# Substitutions in a minibinder against a Paenibacillus flagellar protein

The target is a flagellar protein from Paenibacillus, or possibly one domain of it.

Target sequence: MSLNVVNCYRCGKIHIKNSYNMCPNCIKEVEQQYLKCTEYLRQNKQCTLQELSDATGVPVNVITKFIREGRISIRSNPNVVYHCEVCGTDIREGTICESCRARLAKEASHIQEDEKRRLAQQQQENNASYNIKDRLKDRLK

The starting binder has 66 residues: SILMRLLRIIMRIAESFRRLLRRLRGRGISRETRREFIRILRRIGFNEEEARQFFRAFVIYFRQNQ

The predicted pose of the binder on its target:
Amino acid sequence: MSLNVVNCYRCGKIHIKNSYNMCPNCIKEVEQQYLKCTEYLRQNKQCTLQELSDATGVPVNVITKFIREGRISIRSNPNVVYHCEVCGTDIREGTICESCRARLAKEASHIQEDEKRRLAQQQQENNASYNIKDRLKDRLK
Amino acid sequence: SILMRLLRIIMRIAESFRRLLRRLRGRGISRETRREFIRILRRIGFNEEEARQFFRAFVIYFRQNQ
Repeated sequence: MSLNVVNCYRCGKIHIKNSYNMCPNCIKEVEQQYLKCTEYLRQNKQCTLQELSDATGVPVNVITKFIREGRISIRSNPNVVYHCEVCGTDIREGTICESCRARLAKEASHIQEDEKRRLAQQQQENNASYNIKDRLKDRLK
Repeated sequence: SILMRLLRIIMRIAESFRRLLRRLRGRGISRETRREFIRILRRIGFNEEEARQFFRAFVIYFRQNQ
């Protein structure tokens, strides 16, 4: 039986591979951060994200990650908002606001449309080359 | 580009996504890699059709930049 060891992505220490991809020490730290946030949110329904961060000592980016991953619910905490990662507008779910999502969808469509045109151009050039070759074959008989 | 901003954001949010991007640069993209990519985009808030569209755009982008 061999030990499967990996490096903790959070602190770099070697640990036995697990479903968390973290060493036991980092798992404990994250669990404590989660518990502090959950308890404070339960007792302080009207708190803001900054107030939650200040009171628990958990950085805003960590709390935001918990919310995005669904580990922490803000259903009962109407004043908890965080920022769209692209434009900074307030959101309560996901990573990016609807406006930025629409802009990204447009860019993705543009990339695909350009590739479609490129392939069509290549096919047209291939067809022209084939026609020239076919005519030359006939004349060389 | 806004597509590159999206990629940076995804890498911050999904720890495994960096490894996934390296597999997209490799030869031959597996069905499992495609499903995993789409799953991550669905978590960000894209519907199934949008996630497939983004997957195709990312594949084109990486092919042109390799």

The site runs along a target helix from Cys100 to Glu115 and takes in nearby residues, including Glu85, Val86, Thr95 and Ile96. The binder meets it mainly through helices 1 and 4 and the turn following helix 3. Every structure and outcome described here is a computational prediction, not a measurement. Each round makes one substitution in the working design, the best so far, and is compared with it.

## Round 1: Arg63→Trp

Arg63→Trp, in helix 4, is predicted to be deleterious. Arg63 has no lasting contact with the target, and the variant cannot be placed reliably, so the contacts leave the loss unexplained. Arginine stays.

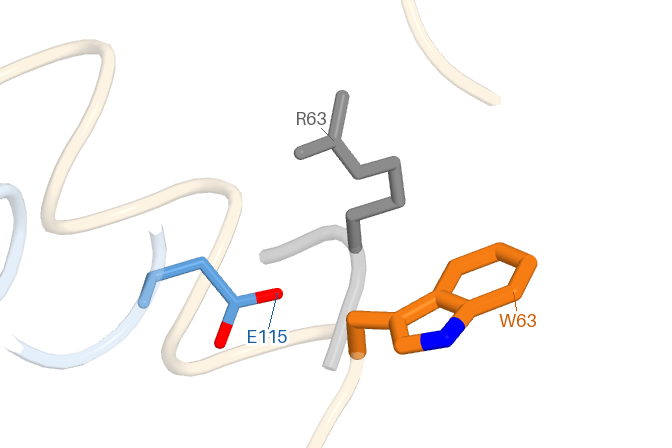
Arg63→Trp beside target Glu115, with the old side chain gray, the new one orange and target residues blue. These views use one predicted model apiece and draw its polar contacts as dashes; only those that persist from model to model count as bonds in the text.

## Round 2: Arg56→Lys

Arg56→Lys, also in helix 4, is predicted to be neutral and is not adopted. Arginine hydrogen-bonds to the target's Gln112, whereas lysine rests against it. With other contacts both gained and lost, that hydrogen bond appears dispensable.

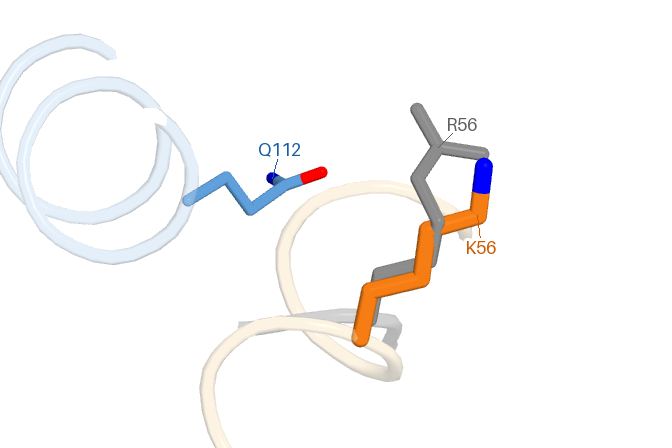
Arg56→Lys with target Gln112.

## Round 3: Leu3→Lys

With Leu3→Lys in helix 1, predicted binding is weaker, and leucine is retained. Leu3 hydrogen-bonds through its backbone to the target's Glu107. Lysine could do the same, yet the variant has no dependable pose, hinting that a nonpolar side chain matters here too.

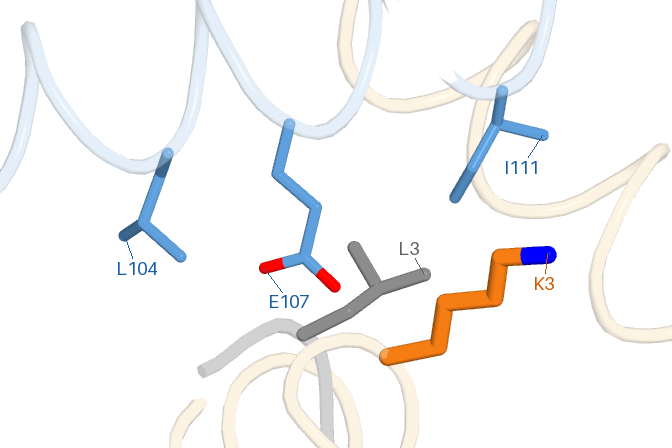
Leu3→Lys, overlaid on the earlier pose, with target Leu104, Glu107 and Ile111.

## Round 4: Ile44→Leu

Ile44→Leu, in helix 3, gives a better predicted binder, which becomes the working design. Isoleucine packs against the target's Thr95, while leucine hydrogen-bonds to it through the backbone. Binder Ser1 also gains a hydrogen bond to target Glu107. Moving the side-chain branch away from the backbone may let this helix end settle more favorably.

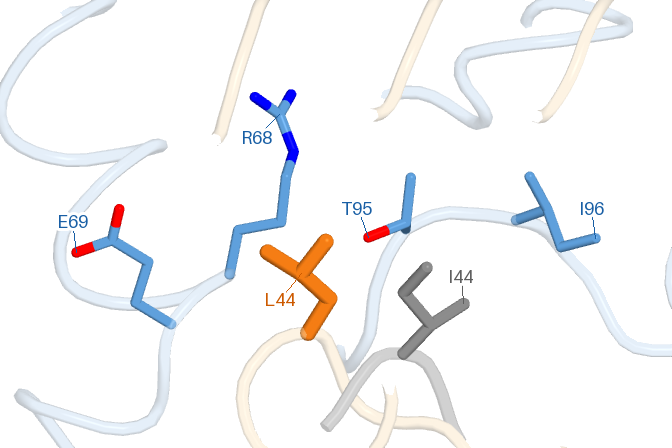
Ile44→Leu with target Arg68, Glu69, Thr95 and Ile96.

## Round 5: Leu6→Gly

Leu6→Gly scores far below the working design and is dropped. Leu6, in helix 1, lies against the target's Leu104, and without it no convincing complex emerges. Glycine removes that hydrophobic contact and tends to destabilize helices, and either effect could contribute.

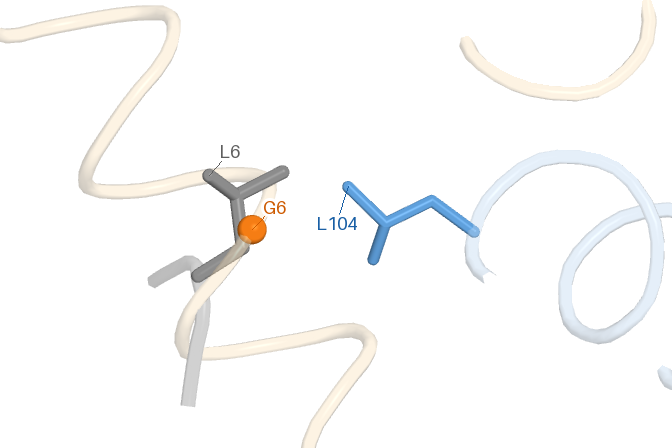
Leu6→Gly with target Leu104.

## Round 6: Glu15→Tyr

Glu15→Tyr, in helix 2, leaves predicted binding about the same. Glutamate touches the target's Tyr9, and the larger tyrosine reaches Asn21 as well, while binder Gln53 loses its packing on target Ala105. The wider contact brings no net benefit, and glutamate stays.

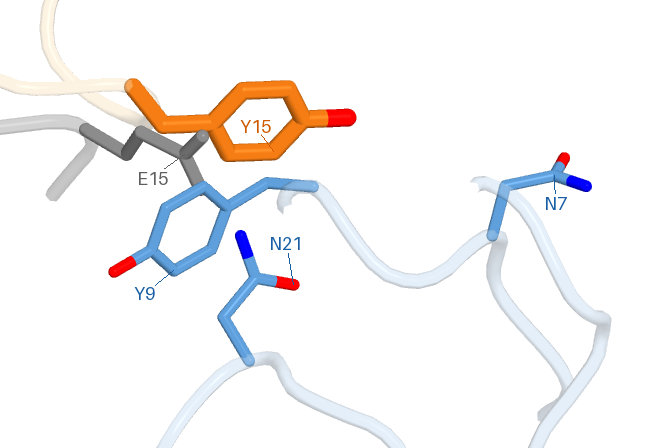
Glu15→Tyr with target Asn7, Tyr9 and Asn21.

## Round 7: Leu44→Met

Leu44→Met ranks worse, so leucine remains. Methionine keeps the hydrogen bond to the target's Thr95 and adds packing and a backbone-to-backbone bond there. Elsewhere, binder Phe46 gains contact with target Leu104, and binder Gln53 loses packing on target Ala105. These mostly added contacts do not explain the decline, though methionine's flexibility may carry a cost.

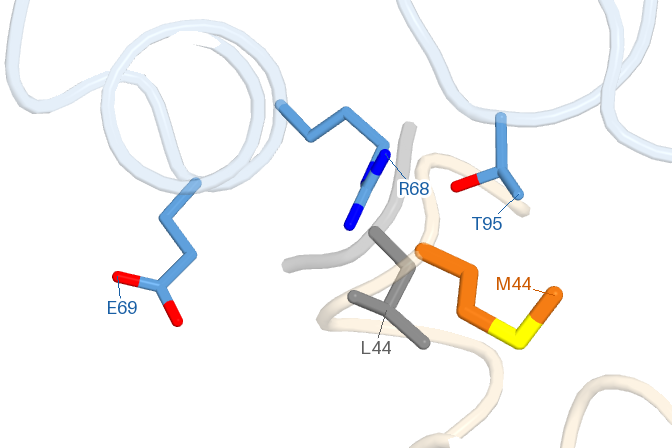
Leu44→Met with target Arg68, Glu69 and Thr95.

## Round 8: Phe46→Tyr

Phe46→Tyr is predicted to be strongly deleterious and is discarded. From the loop before helix 4, Phe46 packs against the target's Ile96 and Arg101. Tyrosine adds only a hydroxyl, yet the binding pose becomes uncertain, suggesting little room or no partner for a polar group.

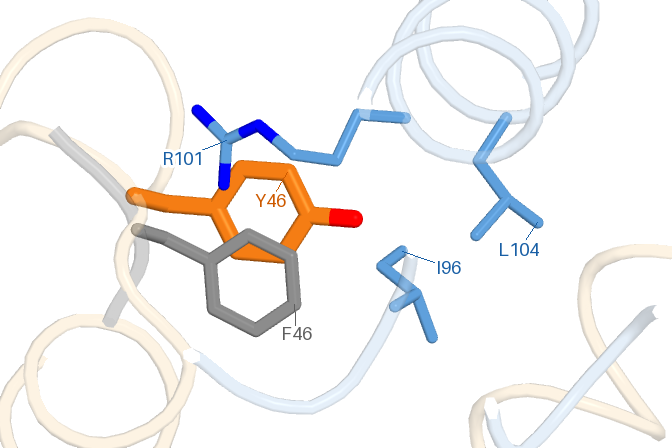
Phe46→Tyr with target Ile96, Arg101 and Leu104.

## Round 9: Phe46→Glu

Phe46→Glu yields a far poorer predicted binder, and phenylalanine is kept. Glutamate might in principle pair with the target's Arg101, but it gives up the ring that covers target Ile96, and no reliable pose results. Both replacements point to a need for a nonpolar side chain.

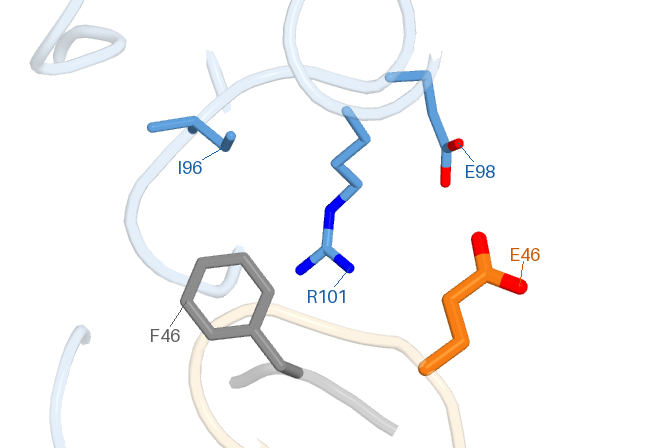
Phe46→Glu, overlaid on the earlier pose, with target Ile96, Glu98 and Arg101.

## Round 10: Ile60→Arg

Predicted binding is much weaker with Ile60→Arg, which is set aside. Ile60, in helix 4, sits against the target's Ile111, Gln112 and Glu115. Despite the nearby acid, the arginine variant cannot be positioned with confidence. The spot probably favors compact hydrophobic packing over a possible salt bridge.

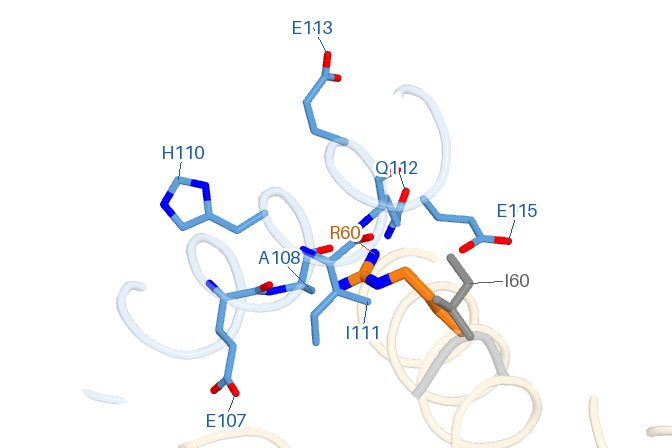
Ile60→Arg, overlaid on the earlier pose, with the target helix around Ile111, Gln112 and Glu115.

## Round 11: Ala57→Met

Ala57→Met ranks far worse, and alanine stays. Ala57 in helix 4 meets the target's Ala108, a pairing of small residues that allows helices to approach closely. The variant has no well-defined pose, plausibly because methionine wedges the helices apart.

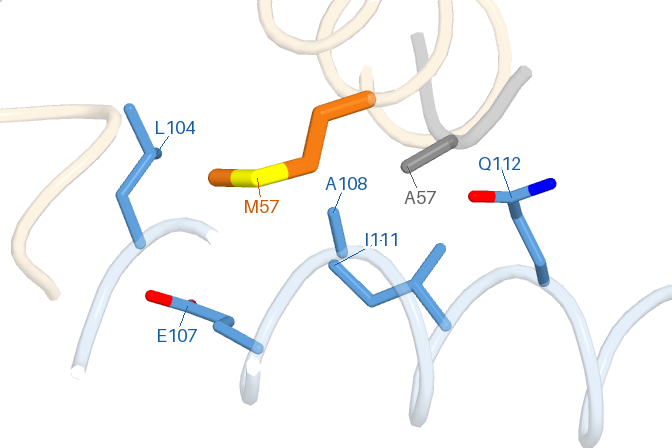
Ala57→Met with target Leu104, Ala108 and Ile111.

## Round 12: Gln53→Lys

Gln53→Lys, in helix 4, scores far below the working design and is not kept. Glutamine packs on the target's Ala105 and Ala108 and hydrogen-bonds to Ser109 and the Ala105 backbone, while its own backbone bonds to target Gln112. An amide can both donate and accept hydrogen bonds, whereas lysine's charged tip only donates, which may be why no reliable pose remains.

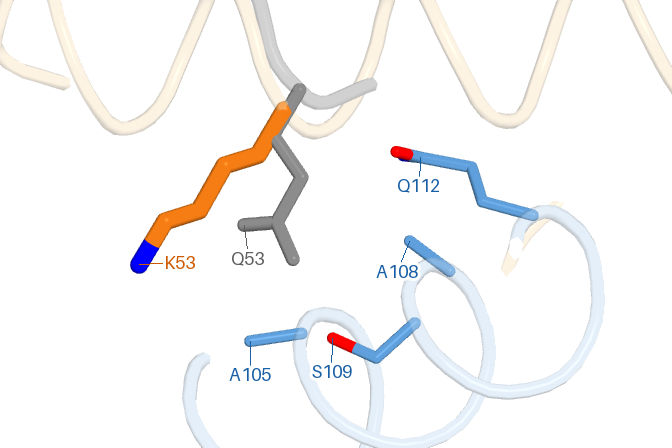
Gln53→Lys, overlaid on the earlier pose, with target Ala105, Ala108, Ser109 and Gln112.

## Round 13: Ile2→Leu

Ile2→Leu, at the start of helix 1, is predicted to be beneficial and is carried forward. Leucine keeps the packing on the target's Arg103 and Leu104 and the backbone bond to Glu107, but gives up packing on Val86, Cys100 and Glu107. Neighboring binder Leu3 now lies against target Glu107 and Ala108. The gain may reflect better seating of the helix tip, or leucine's greater preference for helices.

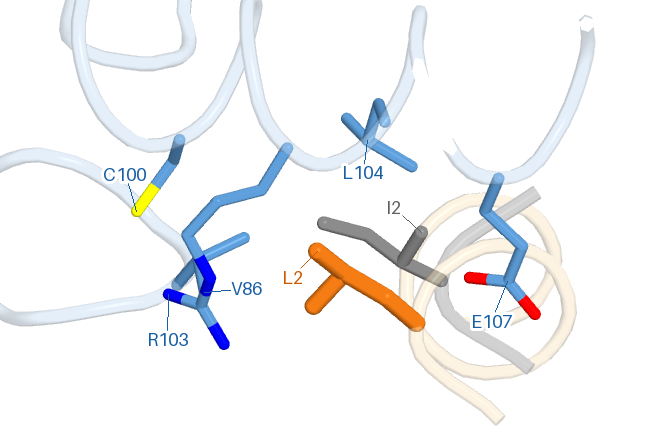
Ile2→Leu with target Val86, Cys100, Arg103, Leu104 and Glu107.

## Round 14: Leu3→Pro

Leu3→Pro makes predicted binding far weaker, so leucine stays. Leu3 packs on the target's Leu104, Glu107 and Ala108, and its backbone bonds to Glu107. Proline lacks a backbone NH and touches Ile111 instead, in a shifted pose where binder Leu2 leaves target Arg103 and Leu104. Taken with the lysine result, this suggests the position needs both nonpolar bulk and a free NH.

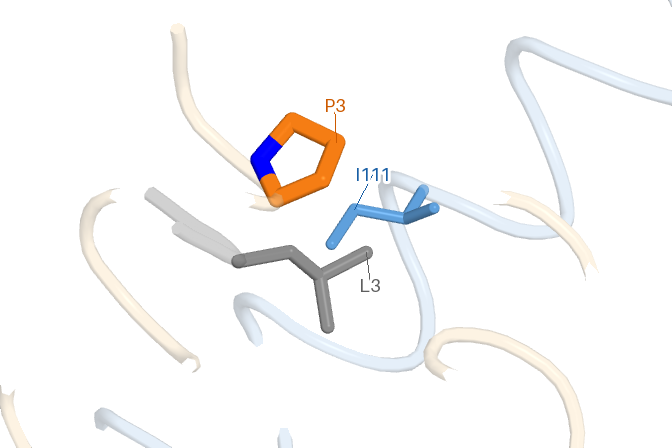
Leu3→Pro with target Ile111, the previous binder overlaid on the new pose.

## Round 15: Arg56→Ala

Arg56→Ala ranks about level with the working design, which is unchanged. Arginine at this stage simply packs against the target's Gln112, and alanine does too. As with lysine, the outcome implies that arginine's long, charged side chain contributes little.

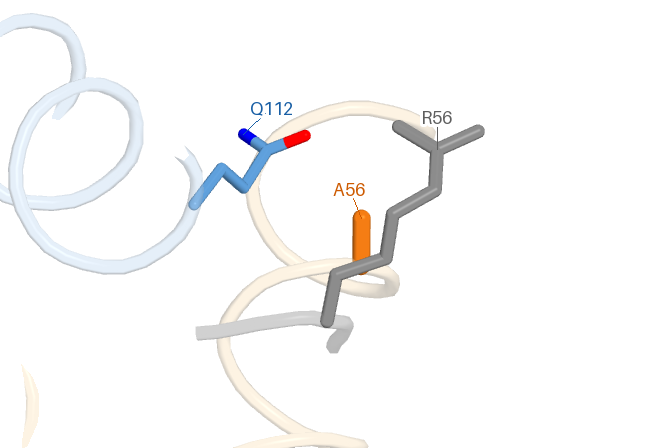
Arg56→Ala with target Gln112.

## Round 16: Ile13→Leu

With Ile13→Leu in helix 1, predicted binding is stronger, and the variant becomes the working design. Isoleucine only grazes the target's Arg68 and Thr95, whereas leucine packs against Glu85. Binder Arg43 gains a salt bridge to target Glu69 and binder Leu2 reaches target Val86, although binder Leu3 loses packing on target Glu107 and Ala108. The benefit may come from this wider adjustment as much as from the new contact.

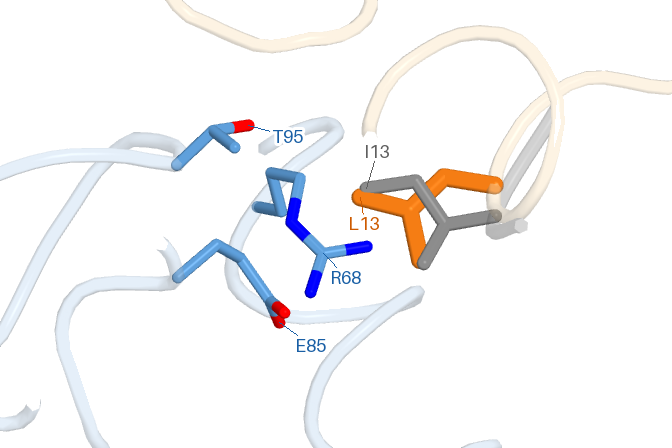
Ile13→Leu with target Arg68, Glu85 and Thr95.

## Round 17: Asn47→Ser

Asn47→Ser is predicted to be neutral and is not taken up. Asn47, in the loop before helix 4, only brushes the target's Arg101, and serine makes no persistent contact. Little seems to depend on this side chain.

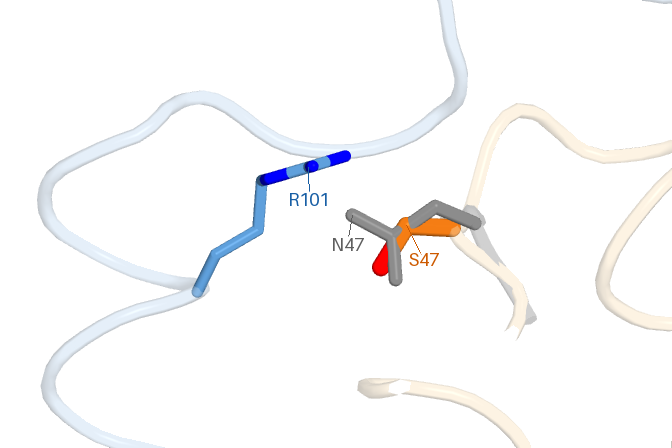
Asn47→Ser with target Arg101.

## The resulting design

The best design carries Ile2→Leu, Ile13→Leu and Ile44→Leu. It ranks far better than the start, and its interface is predicted with confidence.

Final sequence: SLLMRLLRIIMRLAESFRRLLRRLRGRGISRETRREFIRILRRLGFNEEEARQFFRAFVIYFRQNQ

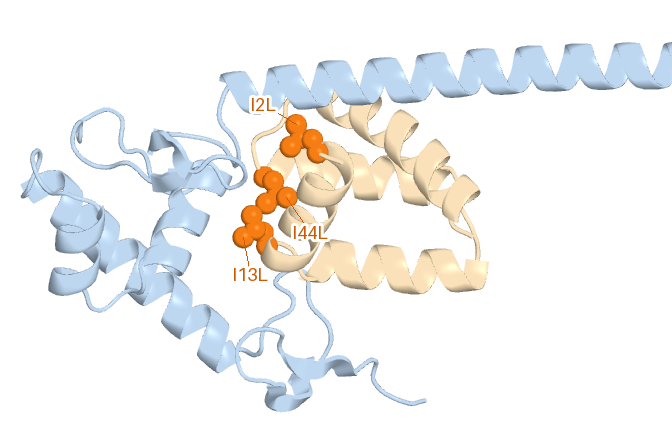
The final complex, with the target pale blue, the binder pale orange and the side chains that differ from the start as orange spheres.

## What the target favors

The predictions favor a largely nonpolar surface against the target helix. Binder Leu2 and Leu6 cover target Leu104, binder Phe46 meets target Ile96, and binder Ile60 lies on target Ile111. Binder position 57 appears to need a small residue opposite target Ala108, and position 53 a glutamine bonding to target Ala105 and Ser109. At binder position 3, leucine is preferred, with its backbone free to bond to target Glu107.

Leucine outranks isoleucine at binder positions 2, 13 and 44, and also methionine at 44, so shape seems to matter more than added contacts. Binder Phe54 packs on target Leu104 and Ala108, and salt bridges join binder Arg12, Arg43 and Glu50 to target Glu85, Glu69 and Arg101, respectively, though none of these binder residues is varied. Binder positions 15, 47 and 56 tolerate the replacements tried.

In the binder, the predictions disfavor lysine or proline at 3, glycine at 6, polar groups at 46, lysine at 53, bulk at 57, arginine at 60 and tryptophan at 63.